# Shaping a nanobody against a DNA methyltransferase

Our target was methylated-DNA--protein-cysteine methyltransferase from Bacteroidota.

Target sequence: MYVKAYFSAPIGWFEITGSELGVRTVHYCDKPGEPLKDLPADHPVAVCVSQLEEYFSGKRQAFEVKLDWSGLPEFQKRVWEELLKIPYGKTVSYSDIAERVGDPAAVRAVGMANRSNPWAVVVPCHRVIGKGGELRGYFYGLDTKMKLLRHENPVRFAEQGELF

Starting nanobody sequence: QVQLQESGGGLVQAGGSLRLSCAASRSISSFYAMNWYRQPPGMQRELVATIFIPGSTEYADSVKGRFTISRDRARNTVYLQMNSLKPEDTGVYYCNAASWNVETVELEEYWGQGTQVTVSS

Modelled complex:
Amino acid sequence: MYVKAYFSAPIGWFEITGSELGVRTVHYCDKPGEPLKDLPADHPVAVCVSQLEEYFSGKRQAFEVKLDWSGLPEFQKRVWEELLKIPYGKTVSYSDIAERVGDPAAVRAVGMANRSNPWAVVVPCHRVIGKGGELRGYFYGLDTKMKLLRHENPVRFAEQGELF
Amino acid sequence: QVQLQESGGGLVQAGGSLRLSCAASRSISSFYAMNWYRQPPGMQRELVATIFIPGSTEYADSVKGRFTISRDRARNTVYLQMNSLKPEDTGVYYCNAASWNVETVELEEYWGQGTQVTVSS
Repeated sequence: MYVKAYFSAPIGWFEITGSELGVRTVHYCDKPGEPLKDLPADHPVAVCVSQLEEYFSGKRQAFEVKLDWSGLPEFQKRVWEELLKIPYGKTVSYSDIAERVGDPAAVRAVGMANRSNPWAVVVPCHRVIGKGGELRGYFYGLDTKMKLLRHENPVRFAEQGELF
Repeated sequence: QVQLQESGGGLVQAGGSLRLSCAASRSISSFYAMNWYRQPPGMQRELVATIFIPGSTEYADSVKGRFTISRDRARNTVYLQMNSLKPEDTGVYYCNAASWNVETVELEEYWGQGTQVTVSS
């Protein structure tokens, strides 16, 4: 049974869904839904909310959240697993990820997988940018992507889009 | 099932304006993004404008400064204001919306039927 929780971050509201199997999605939402009552603190969704709170307050740089990977396509899972290896405050290119998943020619497919990431922030698709440092795309828009990058590395991203 | 209904297309002289509307059968707050695409005669469909759930907007380079996407949550409607129209803006304009299916974690896209925009020189 899926449950929902909501978290207010400086960049907007998040809706977190999941079960005892793990967090199923982390998505921006326009308005919070009805709060879930009586969720145990060790439930995967509750843990995710707590860690998102710590992340946005500057107290957490890496997530330790149980994710529900069931039924997801194998190529996308390989991409998302490589995204999890990108350190806080760092970025890599789409071609770097394609190489890491073992198919250097799959840059377009990596971009599509990156956009279909079910776990915003927790699986850091925002840390993938173009070779020239350009913010190619983000499911929630480039403004939101820049806000996340700026949060993680304010010196590098403080005043304008930064090239690498 | 989501239905998207475009309206507001028509014939207009170059330099003129049109406002397209896309009415959704469900709350537009449930979509992560709403888009306008266009298909020029004999060409592939191309993205024109996007409004994301947080409220930010993005535009194709060819329409920046001339087109504005906006939304009205109370009416479940997304608009495309098209100013300073050019003959190359001619095409069928489609509304598109995207959401996630939580159970399958699949991106679901919905398309309208399209509305014709013709810009005469």

Every structure and binding effect described here was predicted by computation, not measured.

## CDR3 and CDR2 around the target's F139

The first mutant carried L107I in the binder's CDR3 (numbered sequentially along the chain), and the modelled interaction got stronger. The starting design had no reliable placement on the target, whereas I107 now rested against the target's S116 and F139. Isoleucine branches closer to the backbone than leucine, which may have suited this surface. The mutant became the running best.

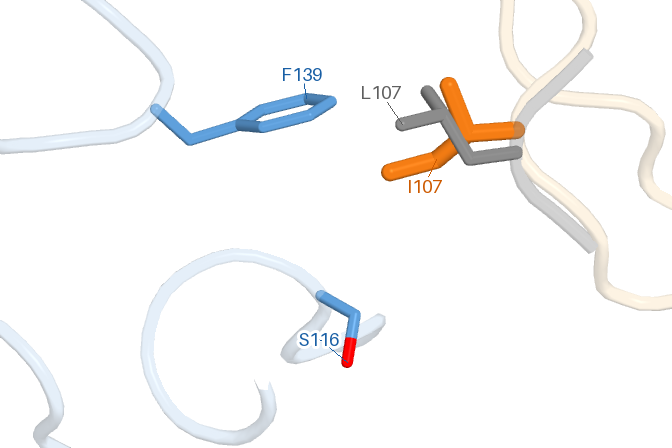
L107I beside the target's S116 and F139, with the old side chain gray, the new one orange and target residues blue. Throughout, dashed lines are the polar contacts of just the one model drawn; a bond that most other predictions lack is treated as absent in the text.

Next came F52L and I53F in CDR2, which made the modelled interaction much weaker. F52 had lain against the target's F139, Y140 and G141, and I53 against its Y28, C29, D30 and Y140. With the aromatic ring moved one position along, the binder could no longer be placed reliably, though neither replacement could be blamed alone.

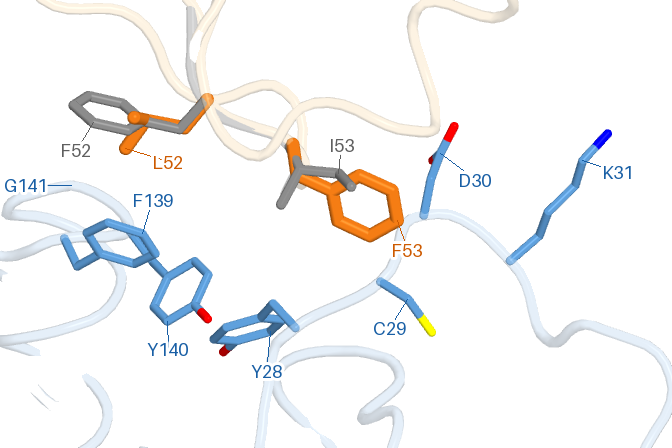
F52L and I53F laid onto the earlier pose, near the target's Y28, D30, F139 and Y140.

With W100H in CDR3, the modelled interaction became much stronger. Tryptophan had spread across the target's T25, H27, S116, P118 and F139; histidine kept only H27 and F139, and the binder's I107 also lost F139. Those losses did not explain the gain, although a smaller, more polar ring may have been easier to accommodate. W100H joined the running best.

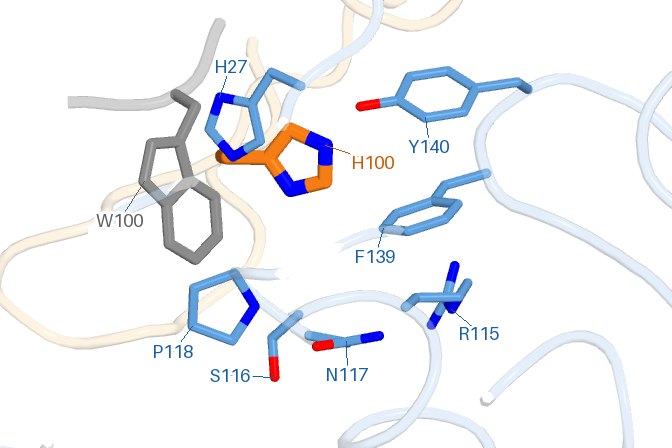
W100H among the target's H27, S116, P118 and F139.

Back in CDR2, I53V weakened the modelled interaction. Valine kept isoleucine's contacts with the target's Y28, D30 and Y140 and added C29. The binder's H100 even gained a hydrogen bond to the target's H27, and I107 regained the target's F139. Again, the contacts did not account for the result, and isoleucine stayed.

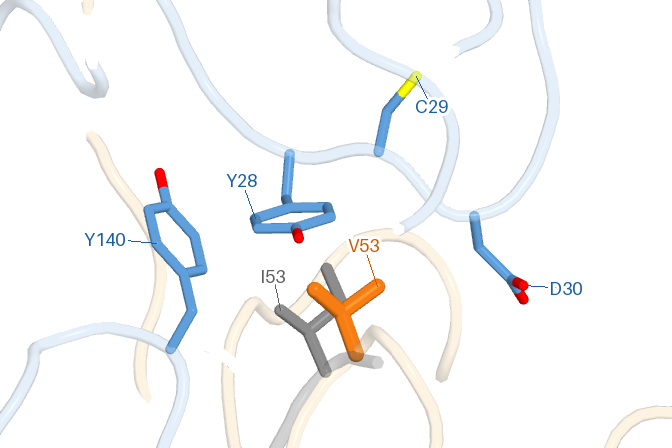
I53V beside the target's Y28, C29, D30 and Y140.

The neighbouring replacement F52E left the modelled interaction far weaker. Phenylalanine had covered the target's F139, Y140 and G141, while the glutamate mutant had no dependable binding position. A charged carboxylate was probably a poor substitute for a ring on this aromatic patch.

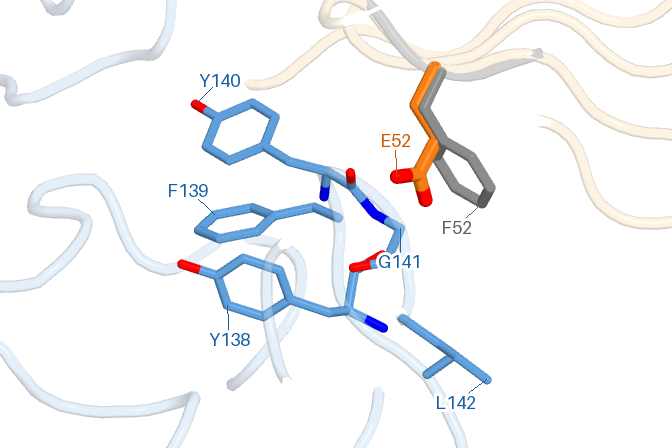
F52E laid onto the earlier pose, near the target's F139, Y140 and G141.

The reversal I107L made the modelled interaction much weaker. Isoleucine had leaned on the target's R115 and S116, but leucine held no lasting contact. Since the two are isomers, this pointed to shape, as the first mutant had.

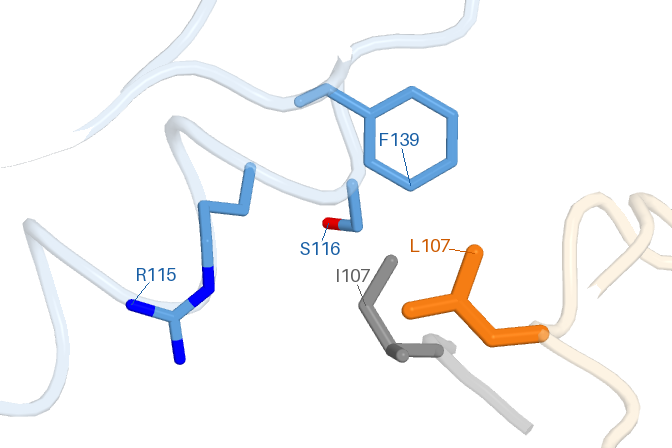
I107L near the target's R115, S116 and F139.

With T104I, also in CDR3, the modelled interaction weakened sharply. Neither residue touched the target consistently, so the contacts offered no explanation. An effect on the loop's shape was one possibility.

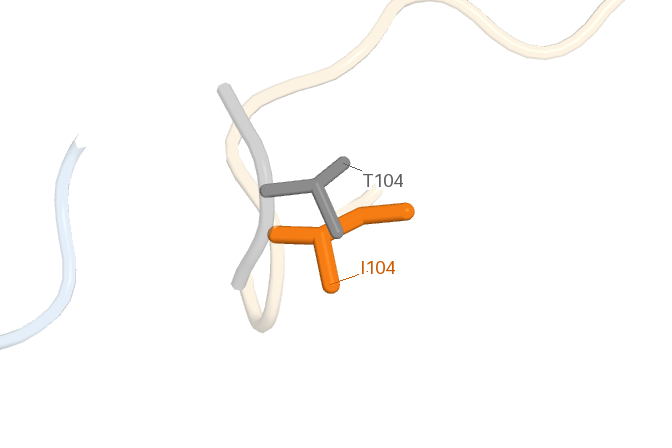
T104I, with no target residue close enough to be drawn.

Pairing I53W in CDR2 with E103Q in CDR3 gave a much weaker modelled interaction. I53 had sat against the target's Y28, D30 and Y140, and E103 had only grazed its R24; the mutant had no trustworthy placement. Tryptophan may have been too bulky, but its effect could not be separated from the loss of charge at 103.

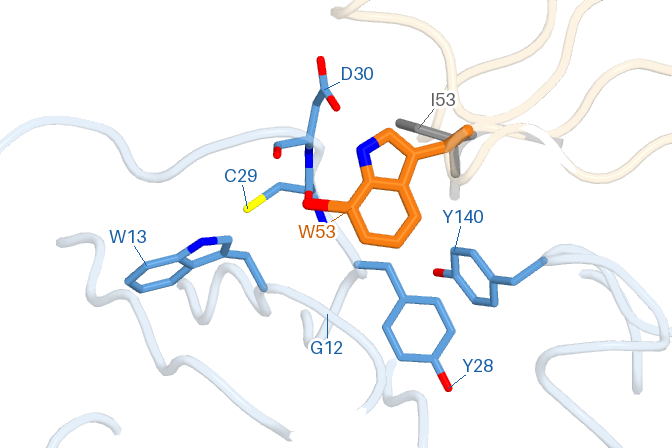
I53W near the target's W13, Y28, D30 and Y140.

## CDR1 and CDR3 near the target's H27 and F139

Y32M in CDR1 came with E106D in CDR3, and the modelled interaction got weaker. Methionine retained tyrosine's contacts with the target's F139 and Y140 and also reached H27, while neither residue at 106 engaged the target steadily. The binder's A98 and I107 picked up the target's F139, but P54 lost the target's Y28. These mixed shifts left the cause unclear, and neither replacement was kept.

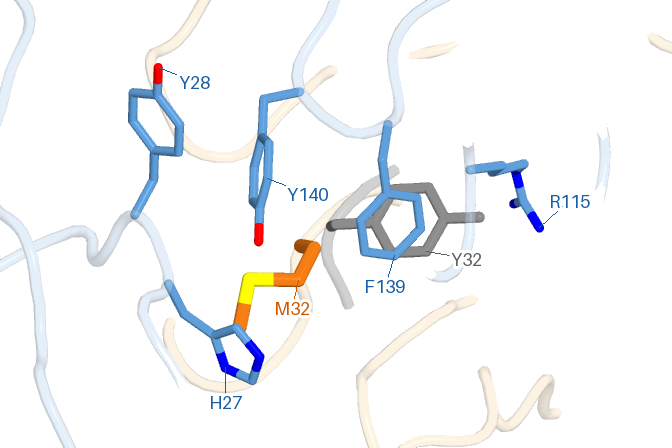
Y32M beside the target's H27, F139 and Y140.

Y32H together with A98L strengthened the modelled interaction. Histidine preserved the contacts with the target's F139 and Y140 and added packing and a hydrogen bond with its H27. L98 reached the target's F139, where alanine had made no lasting contact. The binder's H100 also hydrogen-bonded to the target's H27, and I107 returned to F139. Either replacement could have helped, and both entered the running best.

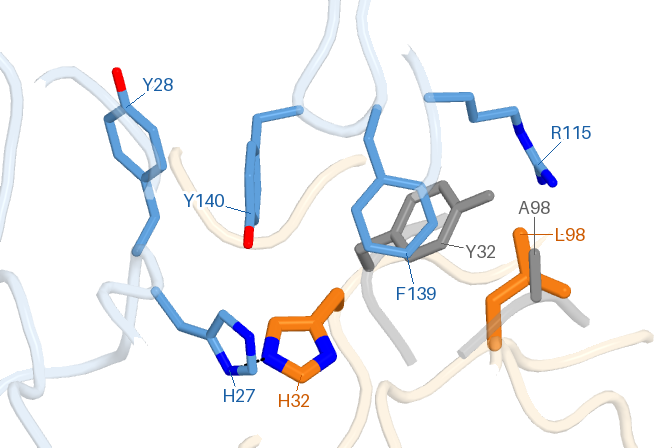
Y32H and A98L near the target's H27, R115, F139 and Y140.

The next mutant combined A33I, L98K and V105T, and the modelled interaction grew stronger. I33 met the target's F139, which alanine had not, while T105 kept valine's place against the target's L72 and P118. K98 gave up leucine's contact with F139 and put a positive charge near the target's R115, normally an unfavourable pairing.

Elsewhere, the binder's H100 gained the target's S116, H32 lost its hydrogen bond, and E58 stopped packing against the target's L142. This mutant alone could not apportion the credit, and all three replacements were carried forward.

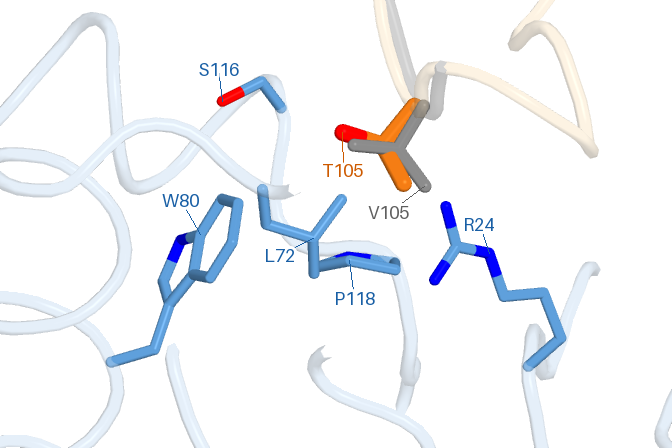
V105T near the target's L72, W80 and P118.

## The target's Y28, D30 and D143

P54W in CDR2 weakened the modelled interaction greatly. Tryptophan touched the target's Y28 and Y140, just as proline had, but the binder's F52, I53 and S56 lost the target's F139, Y140 and D143, respectively. Proline restrains the backbone, so it may have held these neighbours in position.

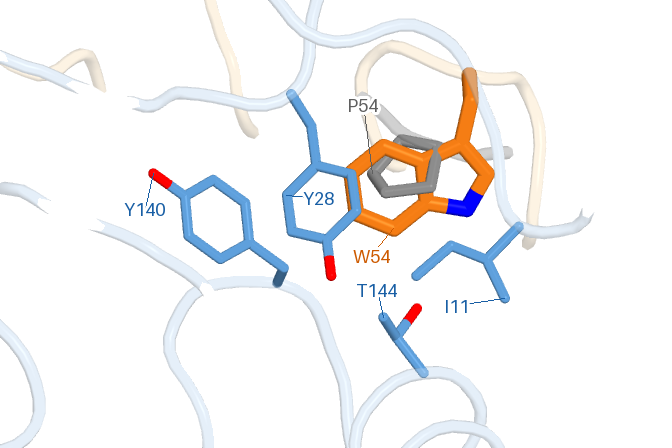
P54W beside the target's I11, Y28, Y140 and T144.

With S29D, S56G and K98N, one in each CDR, the modelled interaction became far weaker. S29 had hydrogen-bonded to the target's D30; aspartate set a like charge beside it, while forming a salt bridge with the target's K31. G56 lost serine's contact with the target's D143, and N98 removed the charge near the target's R115 but only brushed R115 and F139.

Other contacts shifted too: the binder's R71 gained a salt bridge to the target's D30, while I53 and V102 lost the target's Y140 and Y2. Repulsion and lost packing may have outweighed the new salt bridges, but no replacement was isolated.

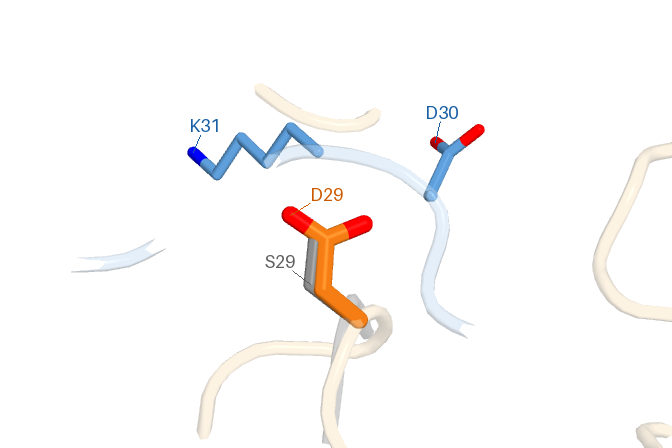
S29D beside the target's D30 and K31.

## CDR3 along the target's P118 and R115

Going back with T105V left the modelled interaction about the same. Both similarly shaped side chains nestled against the target's L72 and P118, although the binder's I107 lost the target's R115. The hydroxyl seemed dispensable, and the running best kept threonine.

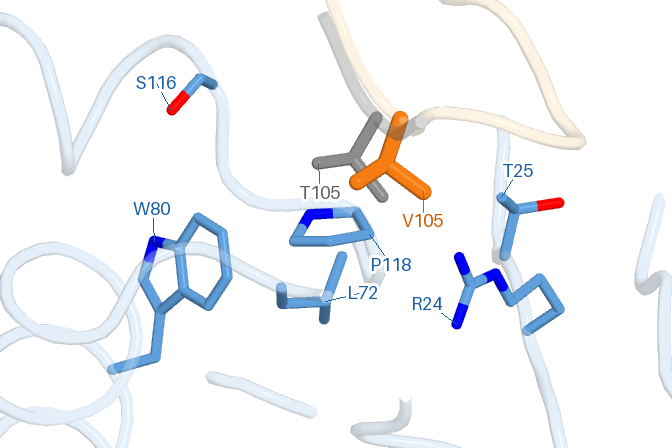
T105V near the target's L72, W80 and P118.

K98L, another reversal, made no appreciable difference to the modelled interaction. Leucine removed the like charge beside the target's R115 but only skimmed that residue, without recovering F139. Lysine stayed. Together, these reversals suggested that A33I had driven the earlier gain, although it was never tested alone.

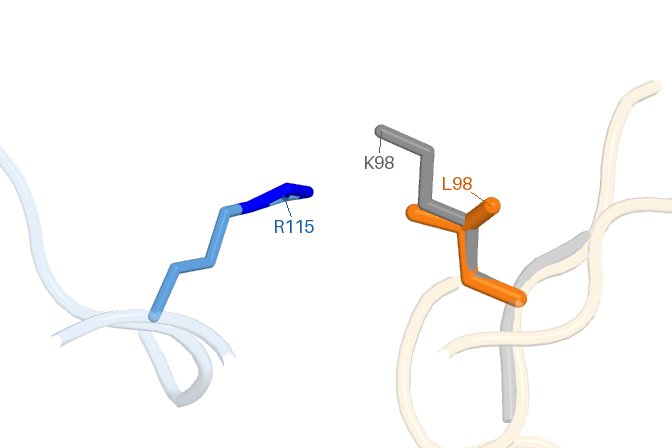
K98L beside the target's R115.

With I107K, the modelled interaction got much weaker. Isoleucine had fitted against the target's R115, S116 and F139, whereas lysine scarcely reached F139. A long, charged side chain probably could not reproduce that compact fit, particularly beside an arginine.

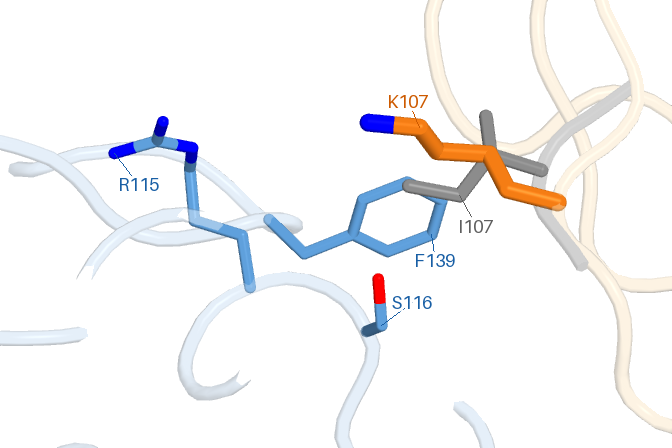
I107K near the target's R115, S116 and F139.

## The whole interface

The overall best was the mutant that introduced A33I, L98K and V105T. It differed from the start by Y32H, A33I, A98K, W100H, V105T and L107I, and it had a confidently predicted interface and a much stronger modelled interaction.

Final nanobody sequence: QVQLQESGGGLVQAGGSLRLSCAASRSISSFHIMNWYRQPPGMQRELVATIFIPGSTEYADSVKGRFTISRDRARNTVYLQMNSLKPEDTGVYYCNAKSHNVETTEIEEYWGQGTQVTVSS

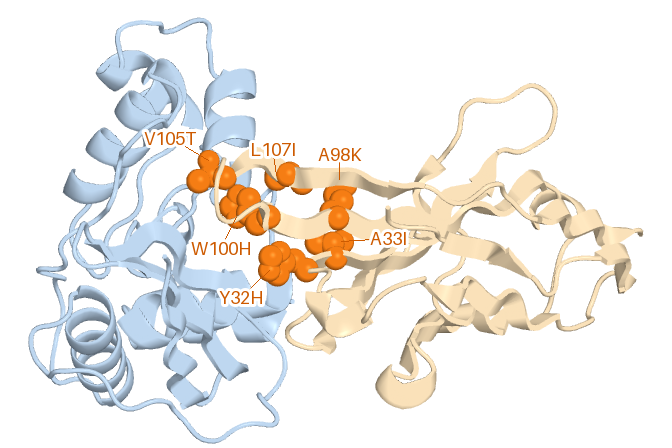
The final complex, with the target pale blue, the binder pale orange and side chains that differ from the start as orange spheres.

So what did this target want? The predictions favored rings and branched hydrophobic side chains around its F139 and Y140. On the binder, that meant phenylalanine at 52, isoleucine at 53 and 107, proline at 54 and probably isoleucine at 33. Shape appeared to matter closely, since even valine at 53 or leucine at 107 weakened the modelled interaction.

Beside the target's H27, the predictions favored histidine over tryptophan at binder position 100, where it ended up hydrogen-bonded to the target's H27 and the backbone of its S116. Histidine at 32 was favored only as part of a pair. The target's D30 took a hydrogen bond from the binder's S29 and a salt bridge from framework R73. There was some freedom at binder positions 98 (lysine or leucine) and 105 (threonine or valine).

The predictions argued against glutamate at 52, lysine at 107, tryptophan at 54 and isoleucine at 104, even though the last made no lasting contact. Less certainly, because they came with other replacements, large aromatics at 53 and an acid facing the target's D30 also looked best avoided.